# Mutating an antibody Fv against ribosomal protein bL17

Target, large ribosomal subunit protein bL17: MRHRHGLRKLNRTSSHRLAMLRNMSNSLIEHEVIKTTLPKAKELRKVVEPLITLGKKPSLANRRLAFNRLRDRDSVTKLFEVLGPRYATRPGGYLRVLKFGFRVGDNAPMALVELLDRPEVEEVEVQEAE

Starting Fv, with heavy (HC) and light (LC) chains each numbered sequentially: VH: QVQLKQSGPGLVQPSQSLSITCTVSGFSLTDANVHWVRQSPGKGLEWLGVIRSSGSTRYNTPFTSRLSINKDNSKSQVFFKMNSLQSNDTAIYYCARTFSKYSYAFGYWGQGTLVTVSA VL: DILLTQSPVILSVSPGERVSFSCRASQSIQNHLHWYQQRTNGSPRLLIKYPSFLEDGIPSRFSGSGSGTDFTLSINSVESEDIADYYCQQFKRYPFTFGAGTKLELK

Predicted starting complex, target first:
């Protein structure tokens, strides 16, 4: 074993990352457009697209699965009532990651993450996500 | 069960104001958006505007100068007011709820209020 | 404003026949379209969310398809309770607009 047996990984770092991805998932579902770093945007896509696929097949079991991952009732409601039907005939690729400059200070590459095929609204406020 | 019940006058004189109250039950006005749609022989179904769960509003452009939509969350009431009615405003007026604050599908409708503006 | 053109204006059919309702948008609305049924003296009733997602409680004889500018509602075997007006509605952008409707009647 390359790693010493009995050494503990910092669960705080892993739990922080999972909580961050859950919070970003809830934010993307609610606002449909968010701004975050490019690496986080790519990870977020891997988490959210399976959730949208789950939302296409409404059942009590699938709602429970989505709630276990999102822990937010409003997000689960929107997933099954809105996003699932929106993408019912699309096999995948429900969101897009667009490069969006660099953050002041650390020069981190930034991205917009957006759900496709959104209805156009008069005004959309982009949420900053960590 | 979700219900929307409408009240208000059926006959209105020209240049007068129309007021319709939509009383809702089975849900909170903080959880859904309420839209107003009218139906007339000349223009068919016509979207008039929305009051959102947040209280923000959006009106169809021809009506922005004379339409006001308000609500009282504690009384479960939505108030539709339109000023300066003319004969071409004769229609059935509906309030309608979307399934949730994120939806644009009108899943629940009031019974309609026939409004006649005398010529 | 996005114009929705429904055709035909009237469909006259016998019970058990298959019928189709057409809705054409003046510009692409992607899949942002709903279908409604309205019986005489009734309020509109949501049938289909987006082009093809049947609302709960709607019989499986109803179906929908399409994207972009061309959309179809179908009833594979018409029943007498299906006598109504049928409307499409776009929600791609404000103002939301409706088609003029297609009346379904029995011969």

All structures and binding outcomes here were computed, not measured.

## LC K49F+Y50R

The LC K49F+Y50R change was predicted to hurt binding badly. In the starting baseline, framework residue LC K49 formed a salt bridge with target E81, while LC Y50 in CDR-L2 lay against target P85 and R86 on a helix. The mutant could not be placed reliably, leaving its contacts unknown, and this pair alone could not show which mutation was responsible.

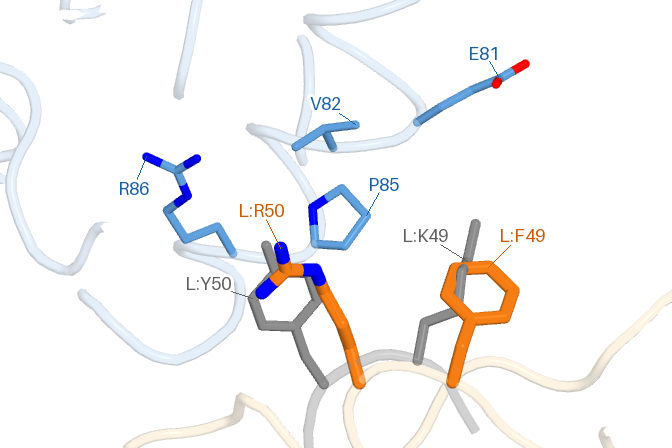
LC K49F+Y50R near target E81, V82, P85 and R86, with old side chains gray, new ones orange and target residues blue. Here and below, any dashes link polar atoms that lie close in one sampled model; a bond that most other predictions lack is treated as absent in the text.

## LC Y50R

With LC Y50R alone, the Fv was a far weaker predicted binder than the baseline. Again no dependable pose emerged, so replacing the tyrosine was damaging even with LC K49 intact. Aromatic rings stack well on proline, whereas arginine probably fitted target P85 poorly and brought positive charge near target R86.

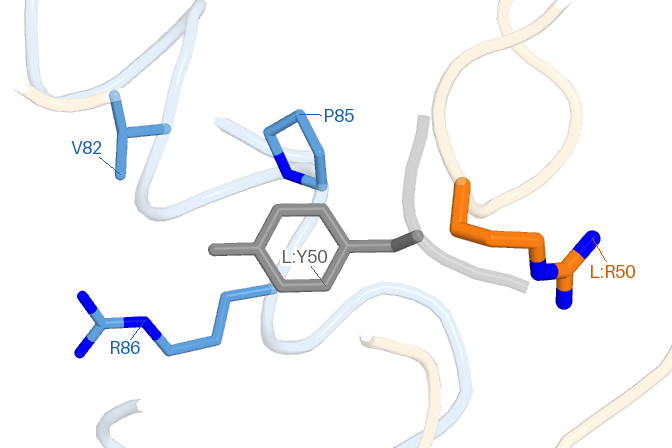
LC Y50R beside target V82, P85 and R86.

## LC N31I+F53H

The predicted effect of LC N31I+F53H was roughly neutral, and the baseline stayed. In CDR-L1, LC I31 traded asparagine's hydrogen bond to the target R86 backbone for packing against that residue. In CDR-L2, LC H53 kept phenylalanine's contact with target P85 but lost P58. LC K49 also gained a hydrogen bond to the target E81 backbone, so gains and losses may have cancelled.

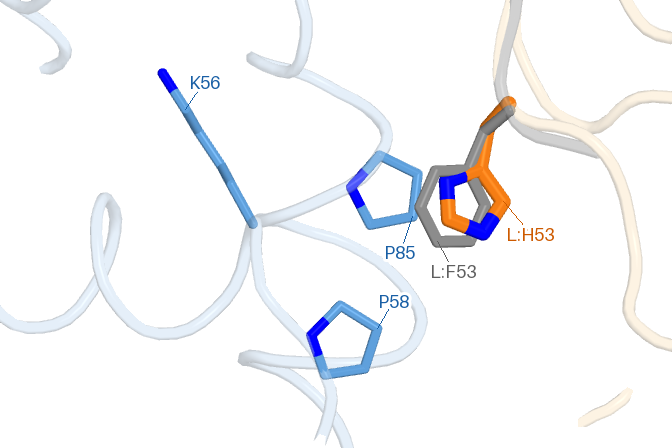
LC F53H with target K56, P58 and P85.

## LC N31D

The LC N31D change sharply hurt modelled binding. Asparagine had hydrogen-bonded to the target R86 backbone, but aspartate only grazed target R86 and T89. At target E81, the LC K49 salt bridge gave way to a hydrogen bond from HC S100. Isoleucine had been tolerated in the previous pair without the backbone bond, so the likelier problem was negative charge near target D117.

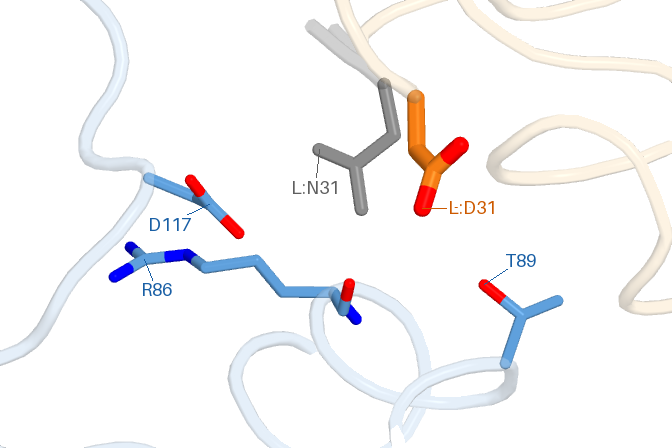
LC N31D among target R86, T89 and D117.

## HC R58M

The HC R58M mutant was predicted to bind comparably to the baseline and was not kept. The CDR-H2 arginine had packed against target E122 and formed a salt bridge with it, while methionine found no lasting contact. HC R52 took over that bridge, perhaps cushioning the change, although LC K49 lost its bridge to target E81 and LC F53 left target P58.

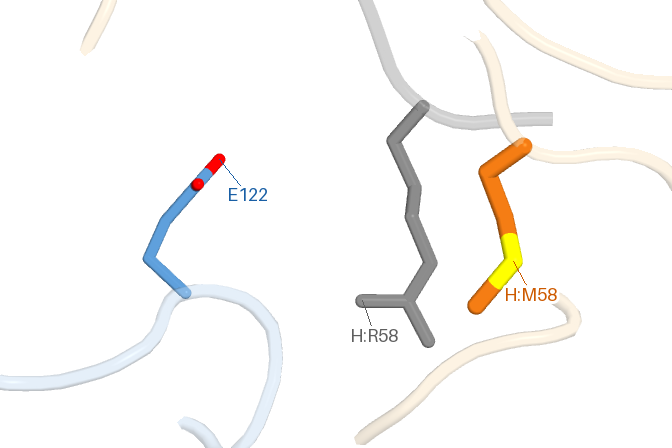
HC R58M and target E122.

## HC A32V+Y104K

Judged against the baseline, HC A32V+Y104K improved predicted binding, and both mutations were carried forward. In CDR-H3, HC Y104 had only brushed target P119 and V121, whereas lysine packed against V121, presumably through its hydrocarbon stem. HC S100 gained a hydrogen bond to target E81 as LC K49 lost its bridge, and HC Y102 reached target D74. HC position 32 made no consistent target contact before or after, but an indirect contribution could not be excluded.

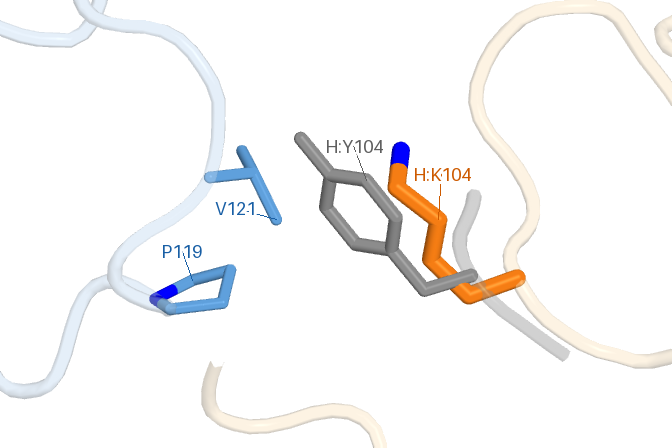
HC Y104K next to target P119 and V121.

## HC Y102I + LC Y50K

The HC Y102I + LC Y50K change was computed to hurt binding severely. HC Y102 had rested on target D74 and K78, and LC Y50 on target P85 and R86. No trustworthy pose remained to inspect. Lysine may have repeated arginine's trouble at LC position 50, though the cost of each mutation was unresolved.

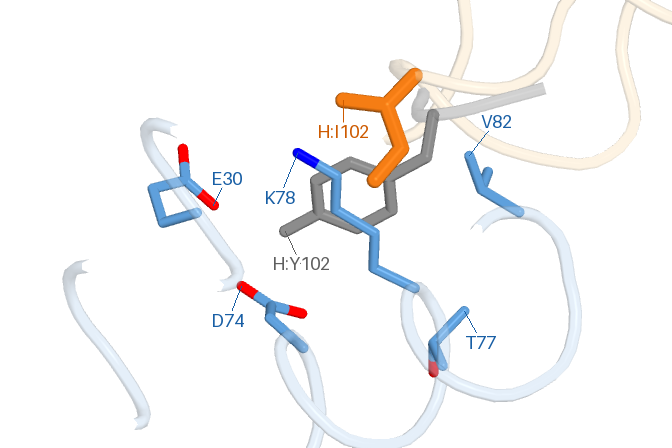
HC Y102I overlaid on the baseline pose, near target D74, T77 and K78.

## LC Y50I+F96Y

With LC Y50I+F96Y, the Fv was a much weaker predicted binder than the baseline. LC I50 still touched target P85 but no longer R86, and LC Y96 in CDR-L3 lost phenylalanine's packing on target V121. New contacts from LC F91 to target P119 and LC Y94 to target E120 evidently did not compensate. A branched side chain may have covered the helix less well than a ring, but neither mutation was tested alone.

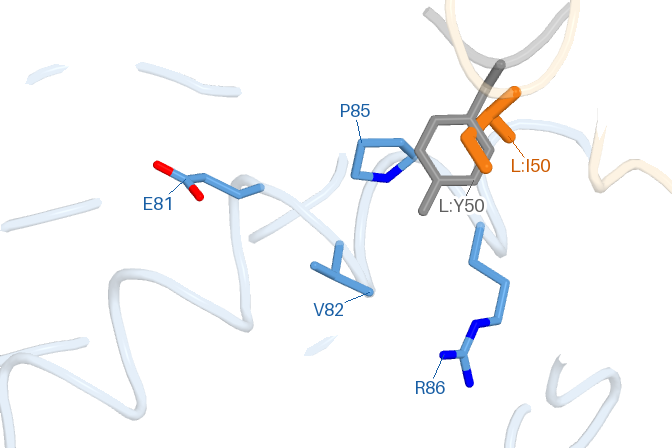
LC Y50I facing target E81, V82, P85 and R86.

## LC K92S

The effect of LC K92S was a reduction in expected binding. This CDR-L3 lysine had packed against target E120 and hydrogen-bonded to the target R118 backbone. Serine lost both interactions, though it kept the main-chain bond to target E120 and added one to V121. LC Q30 also lost its bond to target D117. Backbone pairing apparently could not replace a larger side chain.

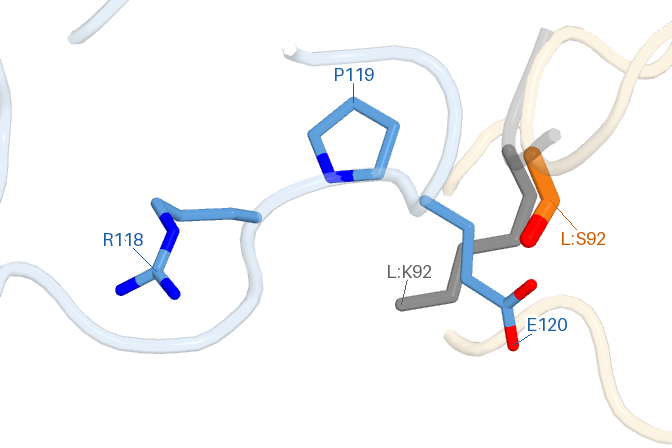
LC K92S alongside target R118, P119 and E120.

## LC F53I

The LC F53I change helped predicted binding and joined the baseline. Phenylalanine had by then been contacting target P85 and A88, while isoleucine touched only P85. A compact hydrophobic group may have suited the proline, but the contacts did not explain the gain.

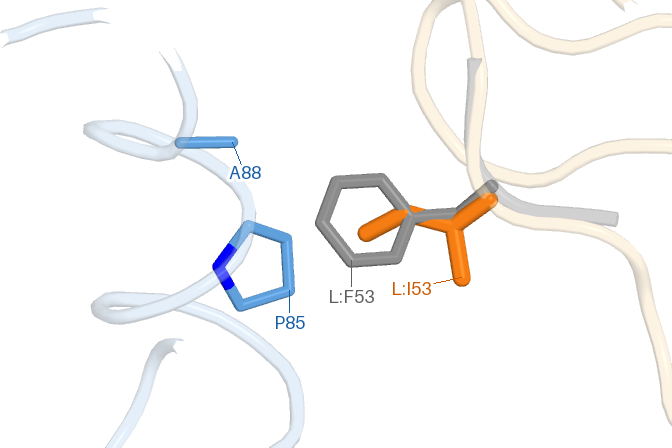
LC F53I near target P85 and A88.

## LC N31Q+K92Y

The LC N31Q+K92Y mutant was a stronger predicted binder and became the baseline. LC Q31 kept the hydrogen bond to the target R86 backbone, gave up the P85 bond and R86 packing, and both bonded to and packed against target D117, plausibly thanks to its extra length. LC Y92 lost the target R118 bond but covered P119 as well as E120, pairing its backbone with E120 and V121.

Elsewhere, HC K104 and LC F96 stopped packing on target V121, and LC Q30 lost its bond to target D117. The net gain could be credited only to the pair.

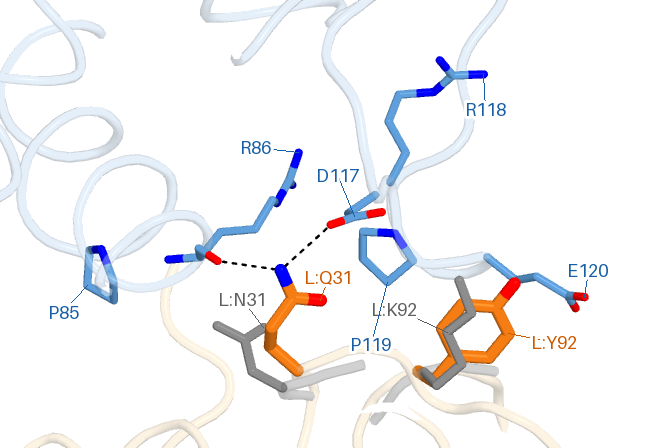
LC N31Q+K92Y with target P85, R86 and D117 through E120.

## LC Y50E

Against the baseline, LC Y50E caused a large reduction in modelled binding. Glutamate still lay against target P85 and R86, so the contact partners alone offered no explanation. With positive, aliphatic and now negative replacements all faring poorly, the missing ingredient was probably tyrosine's broad aromatic face.

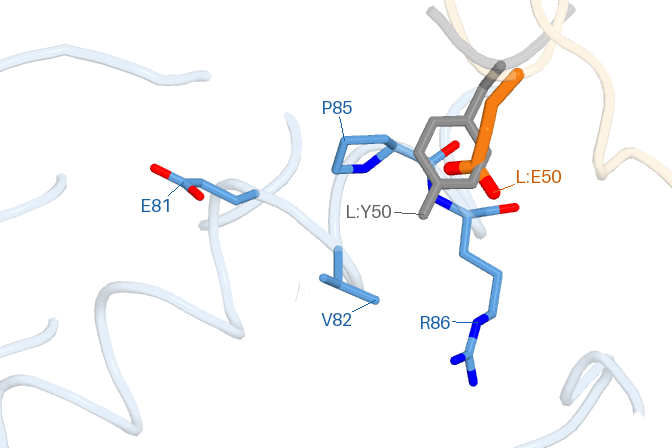
LC Y50E beside target E81, V82, P85 and R86.

## LC F91D+R93K

The LC F91D+R93K change hurt predicted binding. LC K93 retained arginine's packing on target E120 but not its salt bridge. LC F91 had skimmed target P119 and V121, and aspartate skimmed only V121. LC Q31 and H32 lost their hydrogen bonds to target D117, and LC Y50 left target R86, although HC K104 and LC F96 regained target V121. Either the lost bridge or a charge near nonpolar residues could have been costly.

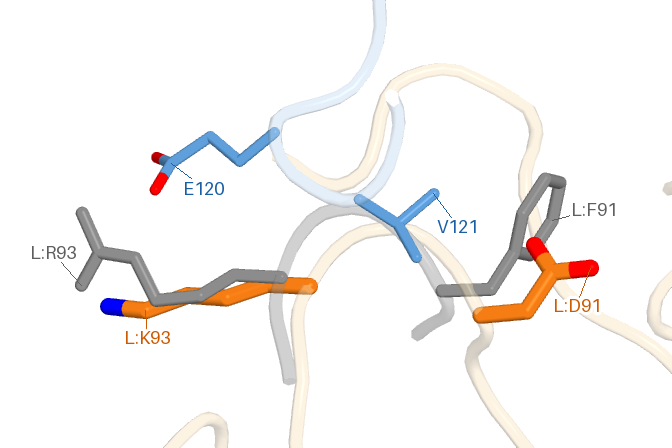
LC F91D+R93K near target E120 and V121.

## LC Y92V+R93Y

With LC Y92V+R93Y, the Fv was expected to bind more weakly than the baseline. LC V92 preserved the backbone bonds and target P119 contact but stopped packing on target E120. LC Y93 touched E120 but could not form a salt bridge. The looser hold on this glutamate may have outweighed restored contacts from LC Q30 to target D117 and LC F96 to target V121.

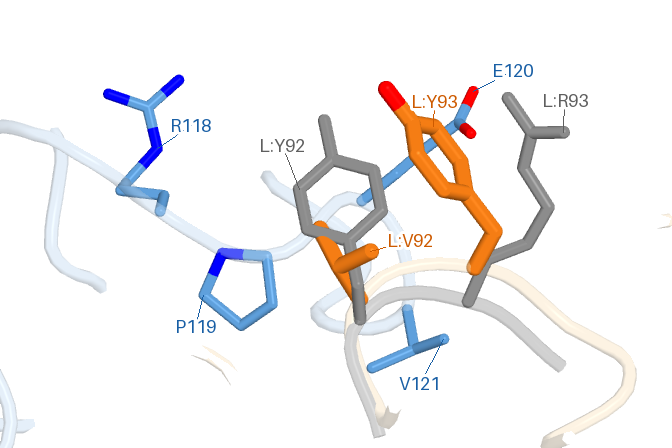
LC Y92V+R93Y along target R118 through V121.

## The final design and what the predictions favored

The best design carried HC A32V+Y104K and LC N31Q+F53I+K92Y, with far better predicted binding than the start and a confidently modelled interface.

Final sequence: VH: QVQLKQSGPGLVQPSQSLSITCTVSGFSLTDVNVHWVRQSPGKGLEWLGVIRSSGSTRYNTPFTSRLSINKDNSKSQVFFKMNSLQSNDTAIYYCARTFSKYSKAFGYWGQGTLVTVSA VL: DILLTQSPVILSVSPGERVSFSCRASQSIQQHLHWYQQRTNGSPRLLIKYPSILEDGIPSRFSGSGSGTDFTLSINSVESEDIADYYCQQFYRYPFTFGAGTKLELK

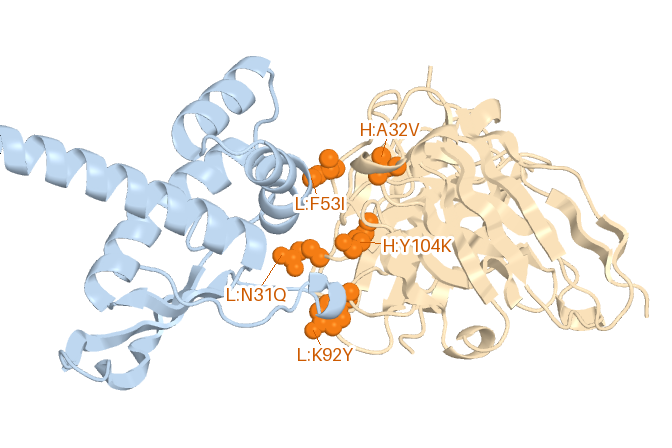
The final complex, with the target pale blue, the binder pale orange and mutated side chains as orange spheres.

At target P85 and R86, the predictions favored tyrosine at LC 50, supported by isoleucine at LC 53. They also favored a neutral amide at LC 31, where glutamine linked target R86 and D117. Along target D117 to V121, the preferred design used LC H32, a large side chain with backbone pairing at LC 92, and LC R93 bridging to E120.

In the final model, HC S100 hydrogen-bonded to target E81, HC Y102 covered target D74, T77 and K78, and HC K101 and K104 formed salt bridges with target D74 and E122, respectively, though none was tested alone. HC R58 appeared dispensable.

The predictions argued most strongly against replacing LC Y50 or putting aspartate at LC 31. They also disfavored shrinking LC 92 and, on evidence from double mutants only, giving up the LC R93 salt bridge.